Biochemist: A valine sits among polar and acidic neighbours on a helix of our target, a universal stress protein from an Acidimicrobiales bacterium. We have a nanobody designed against it, and both chains are numbered sequentially.

Target: MSTDILVGIDGSENSESAFEWALDEAGFRGARVRAVLTWTYLGQSGSKLGPLATEVDAQNLLVEIVDRVAGDRAELVDAVTVNDLPAAGLLDQAASGVAMVVVGSRGLGGVKGLVLGSVSRTMVERSPVPVVVVPDRVKD

Starting nanobody: QVQLQESGGGLVQAGGSLRLSCAASGSISSTLGMGWYRQAPGKQREFVAISVKNSNFMAGSVKGRFTISRDNAKNTVYLQMNSLEPEDTAVYYCNVFQDQTNYWGQGTQVTVSA

Folding the sequences together gives this model.
């Protein structure tokens, strides 16, 4: 049984907050974090990758994020790039046996404070394991 | 600018081992990552391994067989390849990622015969 905590990374501040949460939780559990960044030749908008993104671009972005966010805790992180759409890629990784999936929410739309983006909604509806949704950081 | 010099490729029998080295020179700052990619004939270049500060990251296909290490004093990254299989045959490229720029070596051929 894997104790790994899976986190979806797309380069947004919200996904980085989710990553920080996952790192704290992994520390409490004595677990590792599997940080997953998805990419595709189709130029999808699921991350900060530009058009014509490649696996190298995805790996570089993920490495930069892990170095900056995890700092000294980077040794707890397995960085994985996946050639897929964001939700599909995360579901495939979760099916390999993780304790939970951590994702950020999307921003607000229509109704204040209750909006889930398409990735987080898909994970809540279809994940084979518990899902943690980390809300956008809100400043008063 | 960063220049990369790879060495250690060659022909080896299945089950054998090789050690690749890559020395970086030129305008080196604290590099964020040093690692290896490979490209087999007719395939796209794929990630093999990268060494970042306190951690190493390995592709699933080589985990347990390959080990990455680095010597920061020499700005050199190493790839120890054990239990080589014919499917590992490829040109192996050294990569350094520094200041949002990728630097690449010329590549070294690794050929694993049955």
């Amino acid at each position: 049984m894997s104790t790994d905590i899976l986190v979806g990374i797309d380069g947004s501040e919200n996904s980085e907050s989710a990553f920080e949460w996952a790192l704290d939780e992994a520390g409490f559990r004595g677990a590792r974090v599997r940080a997953v960044l998805t990419w595709t030749y189709l130029g999808q908008s699921g991350s900060k990758l530009g058009p014509l993104a490649t696996e190298v671009d995805a790996q570089n972005l993920l490495v930069e994020i892990v170095d900056r966010v995890a700092g000294d805790r980077a040794e707890l992180v397995d960085a994985v790039t996946v050639n897929d759409l964001p939700a599909a890629g995360l579901l495939d990784q979760a099916a390999s046996g993780v304790a939970m999936v951590v994702v950020g929410s999307r921003g607000l739309g229509g109704v204040k404070g209750l909006v889930l983006g398409s990735v987080s909604r898909t994970m809540v509806e279809r994940s084979p394991v518990p899902v943690v949704v980390v809300p956008d950081r809100v400043k008063d | 600018q960063v220049q990369l010099q790879e060495s250690g490729g060659g022909l080896v029998q299945a089950g054998g081992s090789l050690r690749l080295s890559c020395a970086a020179s030129g305008s080196i700052s604290s590099t964020l990552g040093m690692g290896w990619y490979r490209q087999a004939p007719g395939k796209q270049r794929e990630f093999v391994a990268i060494s970042v500060k306190n951690s190493n990251f390995m592709a699933g296909s080589v985990k347990g067989r390959f080990t990455i290490s680095r010597d920061n004093a020499k700005n050199t990254v190493y790839l120890q390849m054990n239990s080589l299989e014919p499917e590992d045959t490829a040109v192996y490229y050294c990569n350094v990622f520094q200041d949002q720029t990728n630097y690449w070596g010329q590549g070294t051929q690794v050929t694993v015969s049955a």

Where does it sit?

Structural biologist: Its CDR loops and framework lie along the target helix bearing that valine, Val63, with Asn60, Glu64 and Asp67 nearby. Every structure and outcome here is computed, and none is measured. Each mutant is compared with the working design, the best one so far.

Biochemist: What do p.Leu32Ala in CDR1, p.Lys53Tyr in CDR2 and p.Phe97Leu in CDR3 do together?

Structural biologist: Predicted binding is greatly reduced. Originally, Leu32 rests on the target's Val63, Glu64 and Asp67, Lys53 forms a salt bridge with Asp67, and Phe97 covers Asn60. The mutant has no reliable pose, and either the smaller side chains or the lost charge could be responsible.

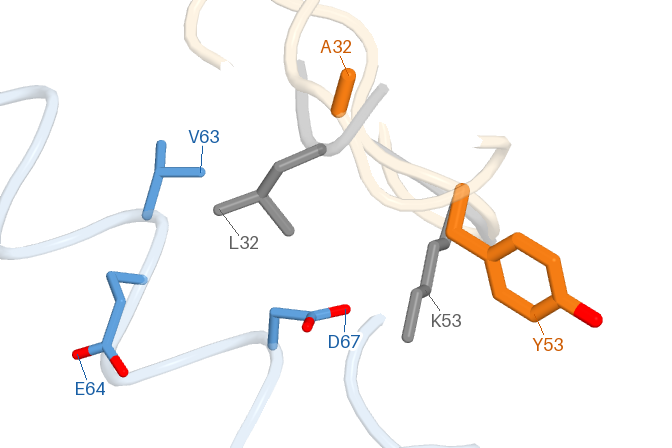
Nanobody p.Lys53Tyr and p.Leu32Ala, overlaid on the earlier pose near Val63, Glu64 and Asp67, with old side chains gray, new ones orange and target residues blue. In every panel, a dashed line is a polar contact in that particular model; only those that persist from model to model count as bonds in the text.

Biochemist: And p.Asn54Tyr, p.Ser55His and p.Phe57Trp, all in CDR2?

Structural biologist: The modelled interface deteriorates. Asn54 only grazes the target, Ser55 hydrogen-bonds to the backbone of its Ala74 and Glu75, and Phe57 lies against its Ala79. The larger replacements may crowd this region, but their placement is uncertain.

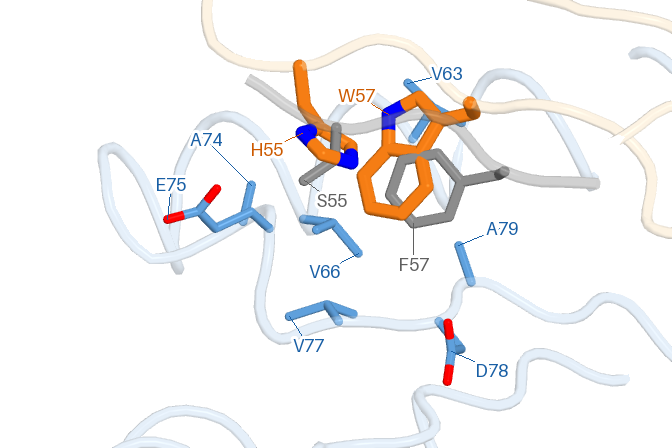
p.Phe57Trp and p.Ser55His near target Val66, Ala74, Glu75 and Ala79.

Biochemist: What about p.Phe57Ile alone?

Structural biologist: It is predicted to be deleterious, and the pose becomes doubtful. Isoleucine is also hydrophobic, so I infer that the patch around the target's Ala79 needs the reach or flat face of a ring.

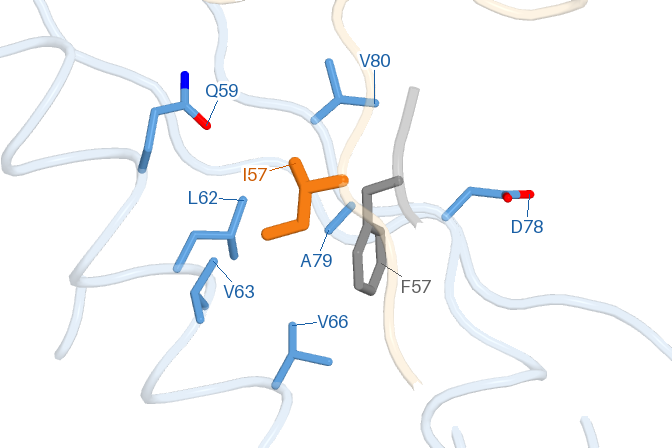
p.Phe57Ile near target Leu62, Val63, Val66 and Ala79.

Biochemist: How does p.Phe97Tyr fare?

Structural biologist: Predicted affinity increases, making this the working design. The ring still covers the target's Asn60 and now also touches and hydrogen-bonds to Glu64. A hydroxyl suits that acidic neighbour, which plausibly outweighs the nanobody's Ile50 slipping off Val63.

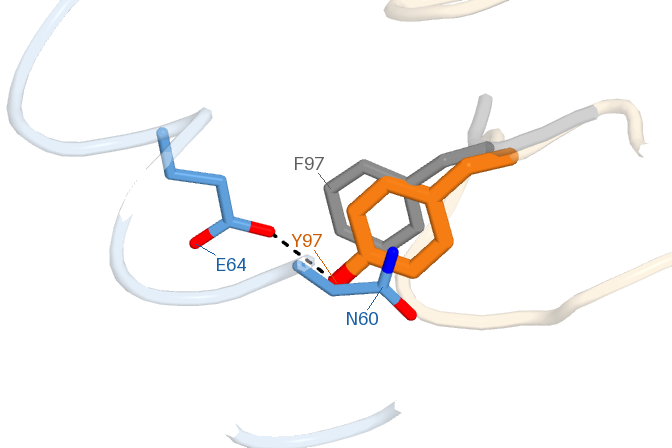
p.Phe97Tyr beside target Asn60 and Glu64.

Biochemist: Take p.Val52Ile in CDR2 with p.Tyr97Leu.

Structural biologist: Predicted affinity decreases sharply, and no convincing pose remains. Leucine gives up the ring and hydroxyl that meet the target's Asn60 and Glu64. Isoleucine adds bulk where Val52 already touches Val63 and Asp67, so either substitution could contribute.

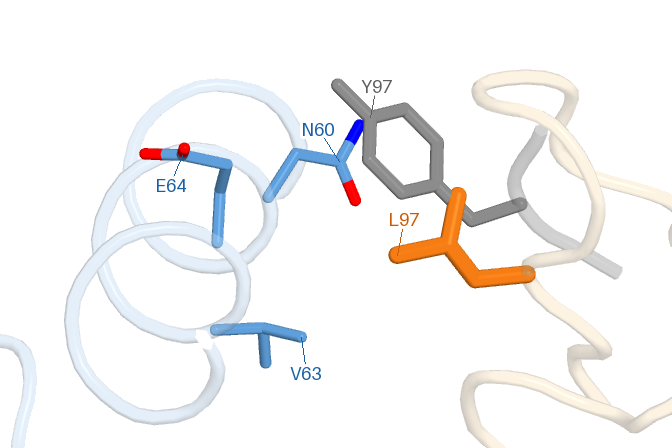
p.Tyr97Leu beside target Asn60, Val63 and Glu64.

Biochemist: What happens with p.Lys53Gly?

Structural biologist: The modelled interface deteriorates badly. Lys53 pairs with the target's Asp67, whereas glycine has no side chain to offer and can loosen a loop. Without a dependable pose, I cannot separate those effects.

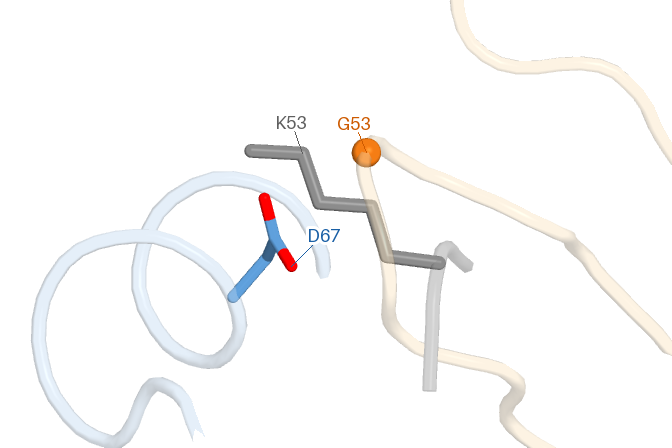
p.Lys53Gly beside target Asp67.

Biochemist: And p.Leu32Lys, with p.Gln100Arg and p.Asn102Tyr in CDR3?

Structural biologist: That set is predicted to be strongly deleterious. In the working design, Leu32 covers the target's Val63, Gln100 brushes Glu64, and Asn102 hydrogen-bonds to Asn60. Positive charges might seem suited to this acidic helix, but they come at the expense of a hydrophobic side chain and a compact amide, and the mutant finds no clear placement.

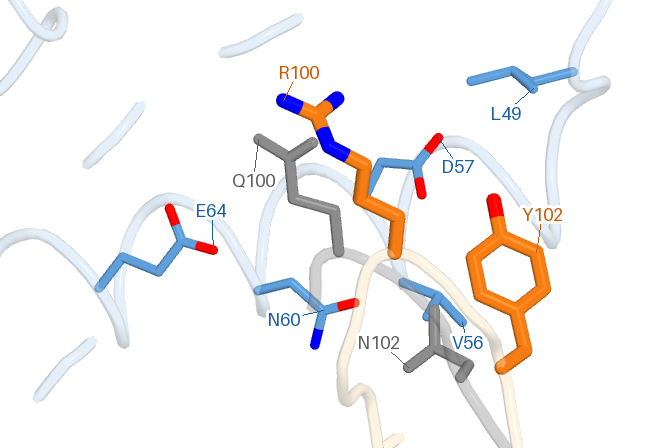
p.Asn102Tyr and p.Gln100Arg, overlaid on the earlier pose near target Val56, Asp57, Asn60 and Glu64.

Biochemist: What does p.Gly33Pro do in CDR1?

Structural biologist: Predicted binding is much reduced, with the pose left uncertain. Gly33 has no persistent contact with the target, so contacts do not explain it. Proline restricts the backbone and may reshape the loop unfavorably in this sequence.

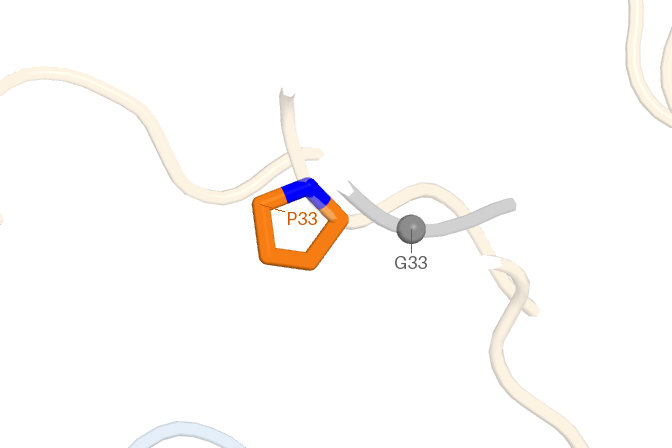
p.Gly33Pro, with no target residue close enough to be drawn.

Biochemist: How about p.Ser55Ala with p.Phe57Tyr?

Structural biologist: The modelled interface improves, and both enter the working design. Alanine touches the target's Ala74, as serine did. Tyrosine keeps the ring on Val63 and Ala79 but leaves Val66, while the nanobody's Asn54 gains a hydrogen bond to the backbone of target Gly71. The loop may sit better, though neither substitution can claim that alone.

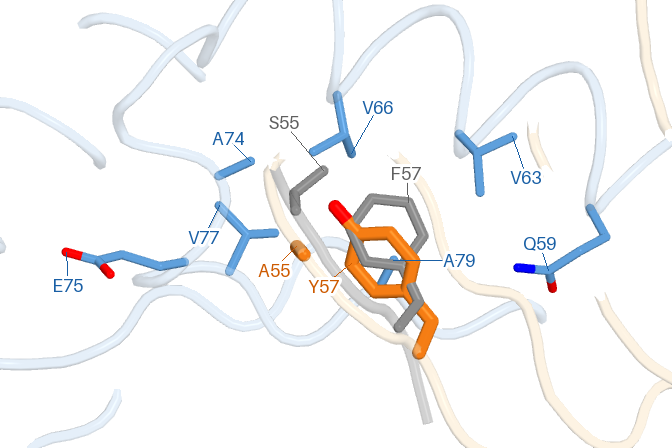
p.Phe57Tyr and p.Ser55Ala near target Val63, Val66, Ala74 and Ala79.

Biochemist: And p.Tyr57Ser with p.Asn102Arg?

Structural biologist: Predicted affinity decreases steeply, and the pose cannot be trusted. Serine is probably too small to span the target's Val63 and Ala79, and arginine is much longer than the amide that bonds to Asn60.

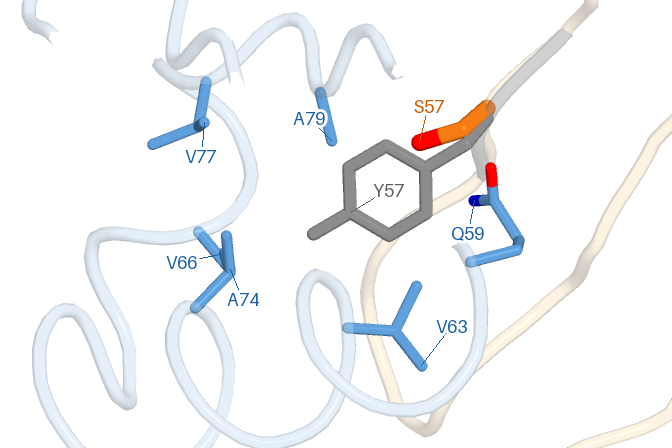
p.Tyr57Ser, overlaid on the earlier pose near target Val63, Val66 and Ala79.

Biochemist: What of p.Ile50Ala in CDR2 with p.Tyr57Leu?

Structural biologist: Again, predicted binding is greatly reduced, with no settled pose. Ile50 only skims the target's Gln59 and Val63, while Tyr57 lies on Val63 and Ala79. The result fits a preference for a ring at 57, although trimming Ile50 may also matter.

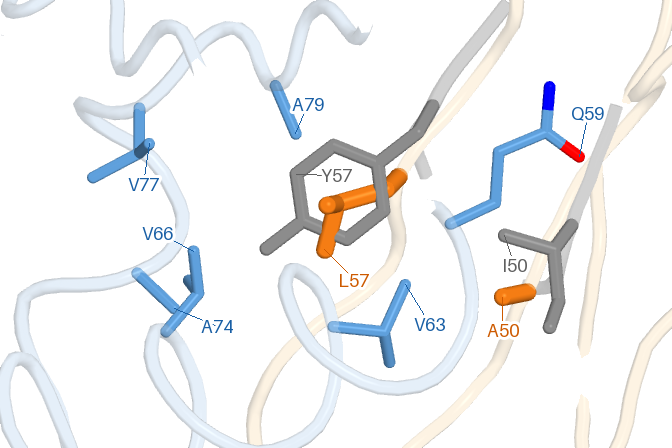
p.Tyr57Leu and p.Ile50Ala near target Gln59, Val63 and Ala79.

Biochemist: Consider p.Tyr57Phe and p.Met58Ser in CDR2, plus p.Asp99Gly in CDR3.

Structural biologist: These are predicted to be beneficial and are carried forward. Phe57 regains the target's Val66, Leu32 reaches Asn60, and Asn54 trades its bond to Gly71 for hydrogen bonds to Asp67. Phe47 leaves target Glu55, and Lys53 loses its salt bridge, so that pairing looks dispensable here. Positions 58 and 99 make no steady contact before or after. Removing a negative charge could suit an acidic target, but the credit is shared.

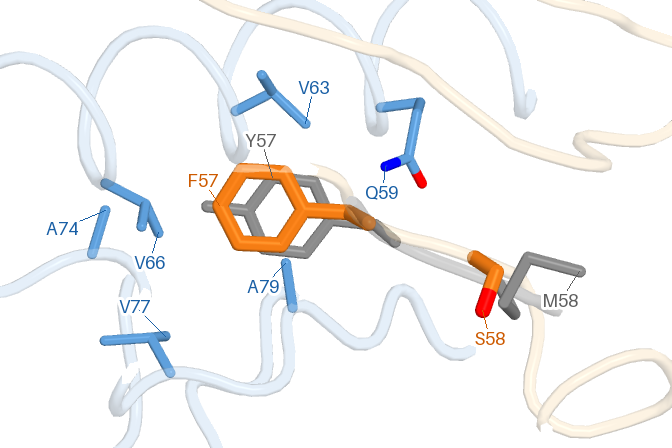
p.Tyr57Phe and p.Met58Ser, with target Val63, Val66 and Ala79.

Biochemist: What about p.Val52Asn and p.Lys53Gly, with p.Gln98Arg in CDR3?

Structural biologist: The modelled interface deteriorates severely, leaving no credible pose. Val52 sits on the target's Val63 and Asp67, Lys53 now hardly meets Asp67, and Gln98 has no regular partner. Lost hydrophobic packing or a looser CDR2 could be responsible.

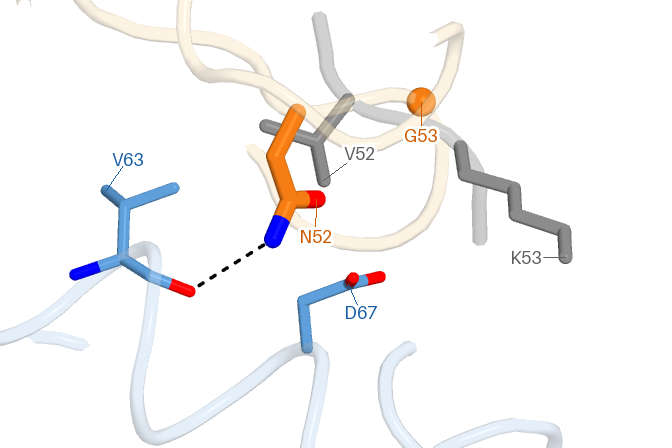
p.Val52Asn and p.Lys53Gly beside target Val63 and Asp67.

Biochemist: And p.Val52Asn by itself?

Structural biologist: It is predicted to be highly deleterious, and again the placement is unclear. With these neighbours, a polar amide seems a poor replacement for valine against the target's Val63.

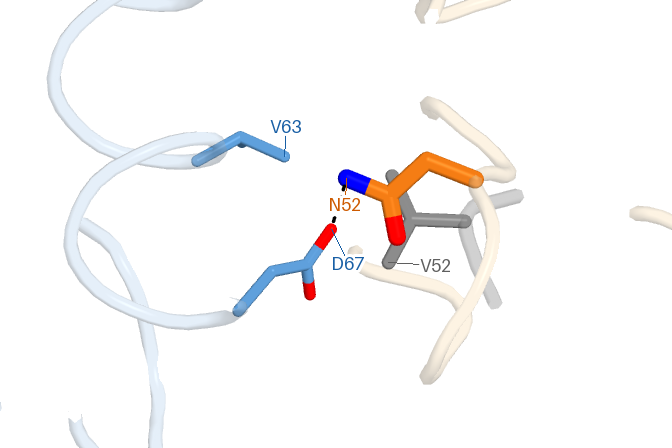
p.Val52Asn beside target Val63 and Asp67.

Biochemist: Suppose p.Val52Asn comes with p.Ser29Thr and p.Gly33Pro in CDR1.

Structural biologist: Predicted affinity decreases greatly. This time there is a pose, with Asn52 on the target's Val63 and Asp67. Positions 29 and 33 still make no lasting contact, and Leu32 comes away from Asn60, Val63 and Glu64. CDR1 apparently loses its hold with nothing to replace it.

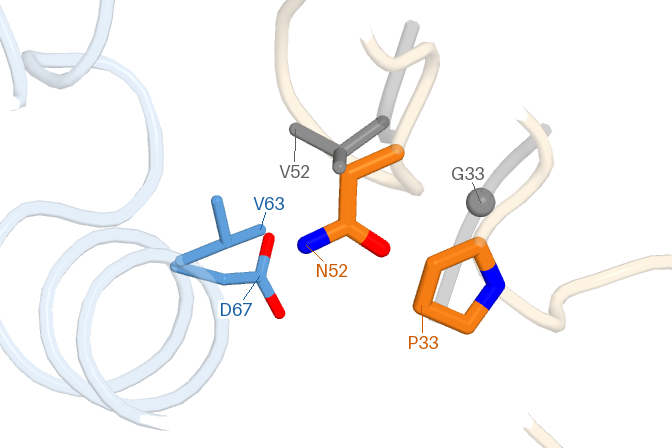
p.Val52Asn and p.Gly33Pro, with target Val63 and Asp67.

Biochemist: How do p.Asn56Arg in CDR2 and p.Gln98Arg fare?

Structural biologist: Predicted binding is reduced. Neither position holds the target before or after, so the effect seems indirect. Lys53 recovers its salt bridge, Leu32 shifts from target Asn60 to Asp67, and Phe47 regains Glu55. However, Val52 loses Asp67, and Asn54 loses its backbone hydrogen bond to it.

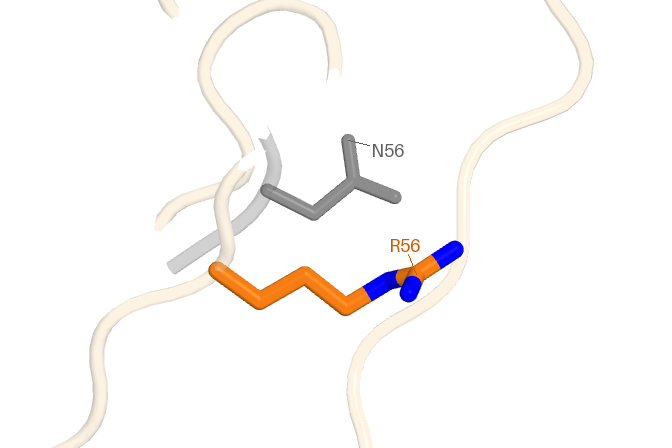
p.Asn56Arg, with no target residue close enough to be drawn.

Biochemist: And p.Leu32Asn, p.Gly33Pro and p.Val52Asn?

Structural biologist: The modelled interface improves, and this becomes the working design. Asn32 gives up leucine's contacts, but Pro33 takes over on the target's Val63 and Glu64, while Asn52 stays on Val63 and Asp67. Framework Tyr37 and Arg45 gain target Leu52, and Ile50 settles on Gln59. In exchange, Ala55 leaves Ala74, Phe57 leaves Val66, and Phe47 loses a backbone bond to Glu55.

The proline and Asn52 each fared poorly alone, and also together alongside Leu32 and Thr29. I infer that replacing the leucine lets the proline reach the helix.

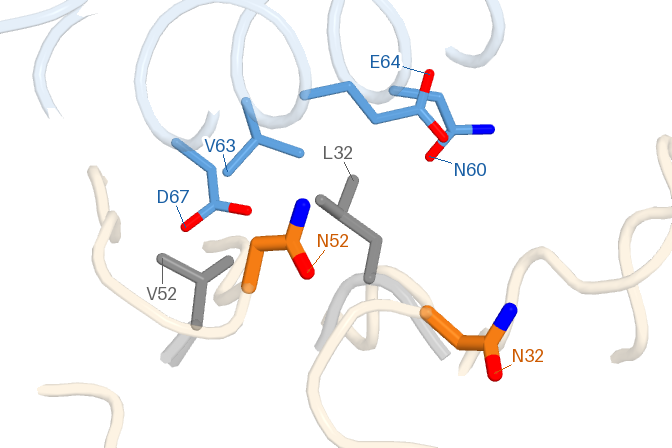
p.Val52Asn and p.Leu32Asn near target Asn60, Val63, Glu64 and Asp67.

Biochemist: Which design is best overall?

Structural biologist: That one, whose predicted binding is greatly improved over the start, with a confidently modelled interface. It carries p.Leu32Asn, p.Gly33Pro, p.Val52Asn, p.Ser55Ala, p.Met58Ser, p.Phe97Tyr and p.Asp99Gly.

Final nanobody: QVQLQESGGGLVQAGGSLRLSCAASGSISSTNPMGWYRQAPGKQREFVAISNKNANFSAGSVKGRFTISRDNAKNTVYLQMNSLEPEDTAVYYCNVYQGQTNYWGQGTQVTVSA

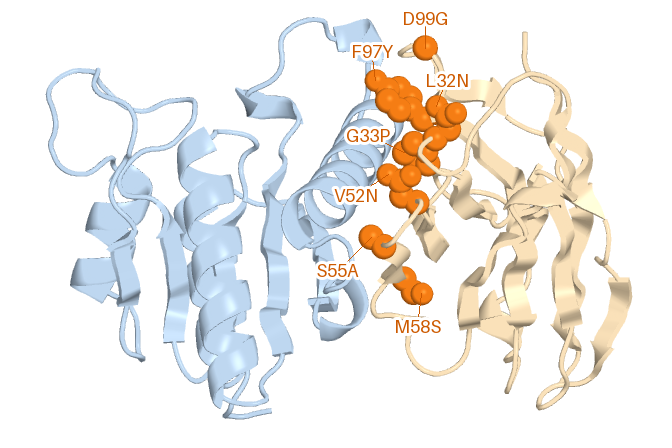
The final complex, with the target pale blue, the nanobody pale orange and side chains differing from the start as orange spheres.

Biochemist: So what does this target want from a binder?

Structural biologist: The predictions favor close cover of its Val63, supplied here by the nanobody's Pro33, Ile50, Asn52 and Phe57. Position 57 favors phenylalanine or tyrosine, reaching to target Ala79, and position 55 does well as a small residue. Tyrosine is favored at 97, over target Asn60, although its hydrogen bond to Glu64 does not persist in the final model.

Compact amides at 54 and 102 supply hydrogen bonds to the target's Asp67 and Asn60. In the framework, Tyr37, Arg45, Phe47 and Trp104 cover the target's Leu52, Val56 and Gln59, and Lys63 pairs with its Asp78, though none of these was varied.

The predictions argue against losing the ring at 57 or 97, and against glycine at 53. Every mutant adding arginine fares worse despite the acidic surface, though always with other substitutions present. Above all, they disfavor Pro33 or Asn52 introduced alone, and favor them together with Asn32.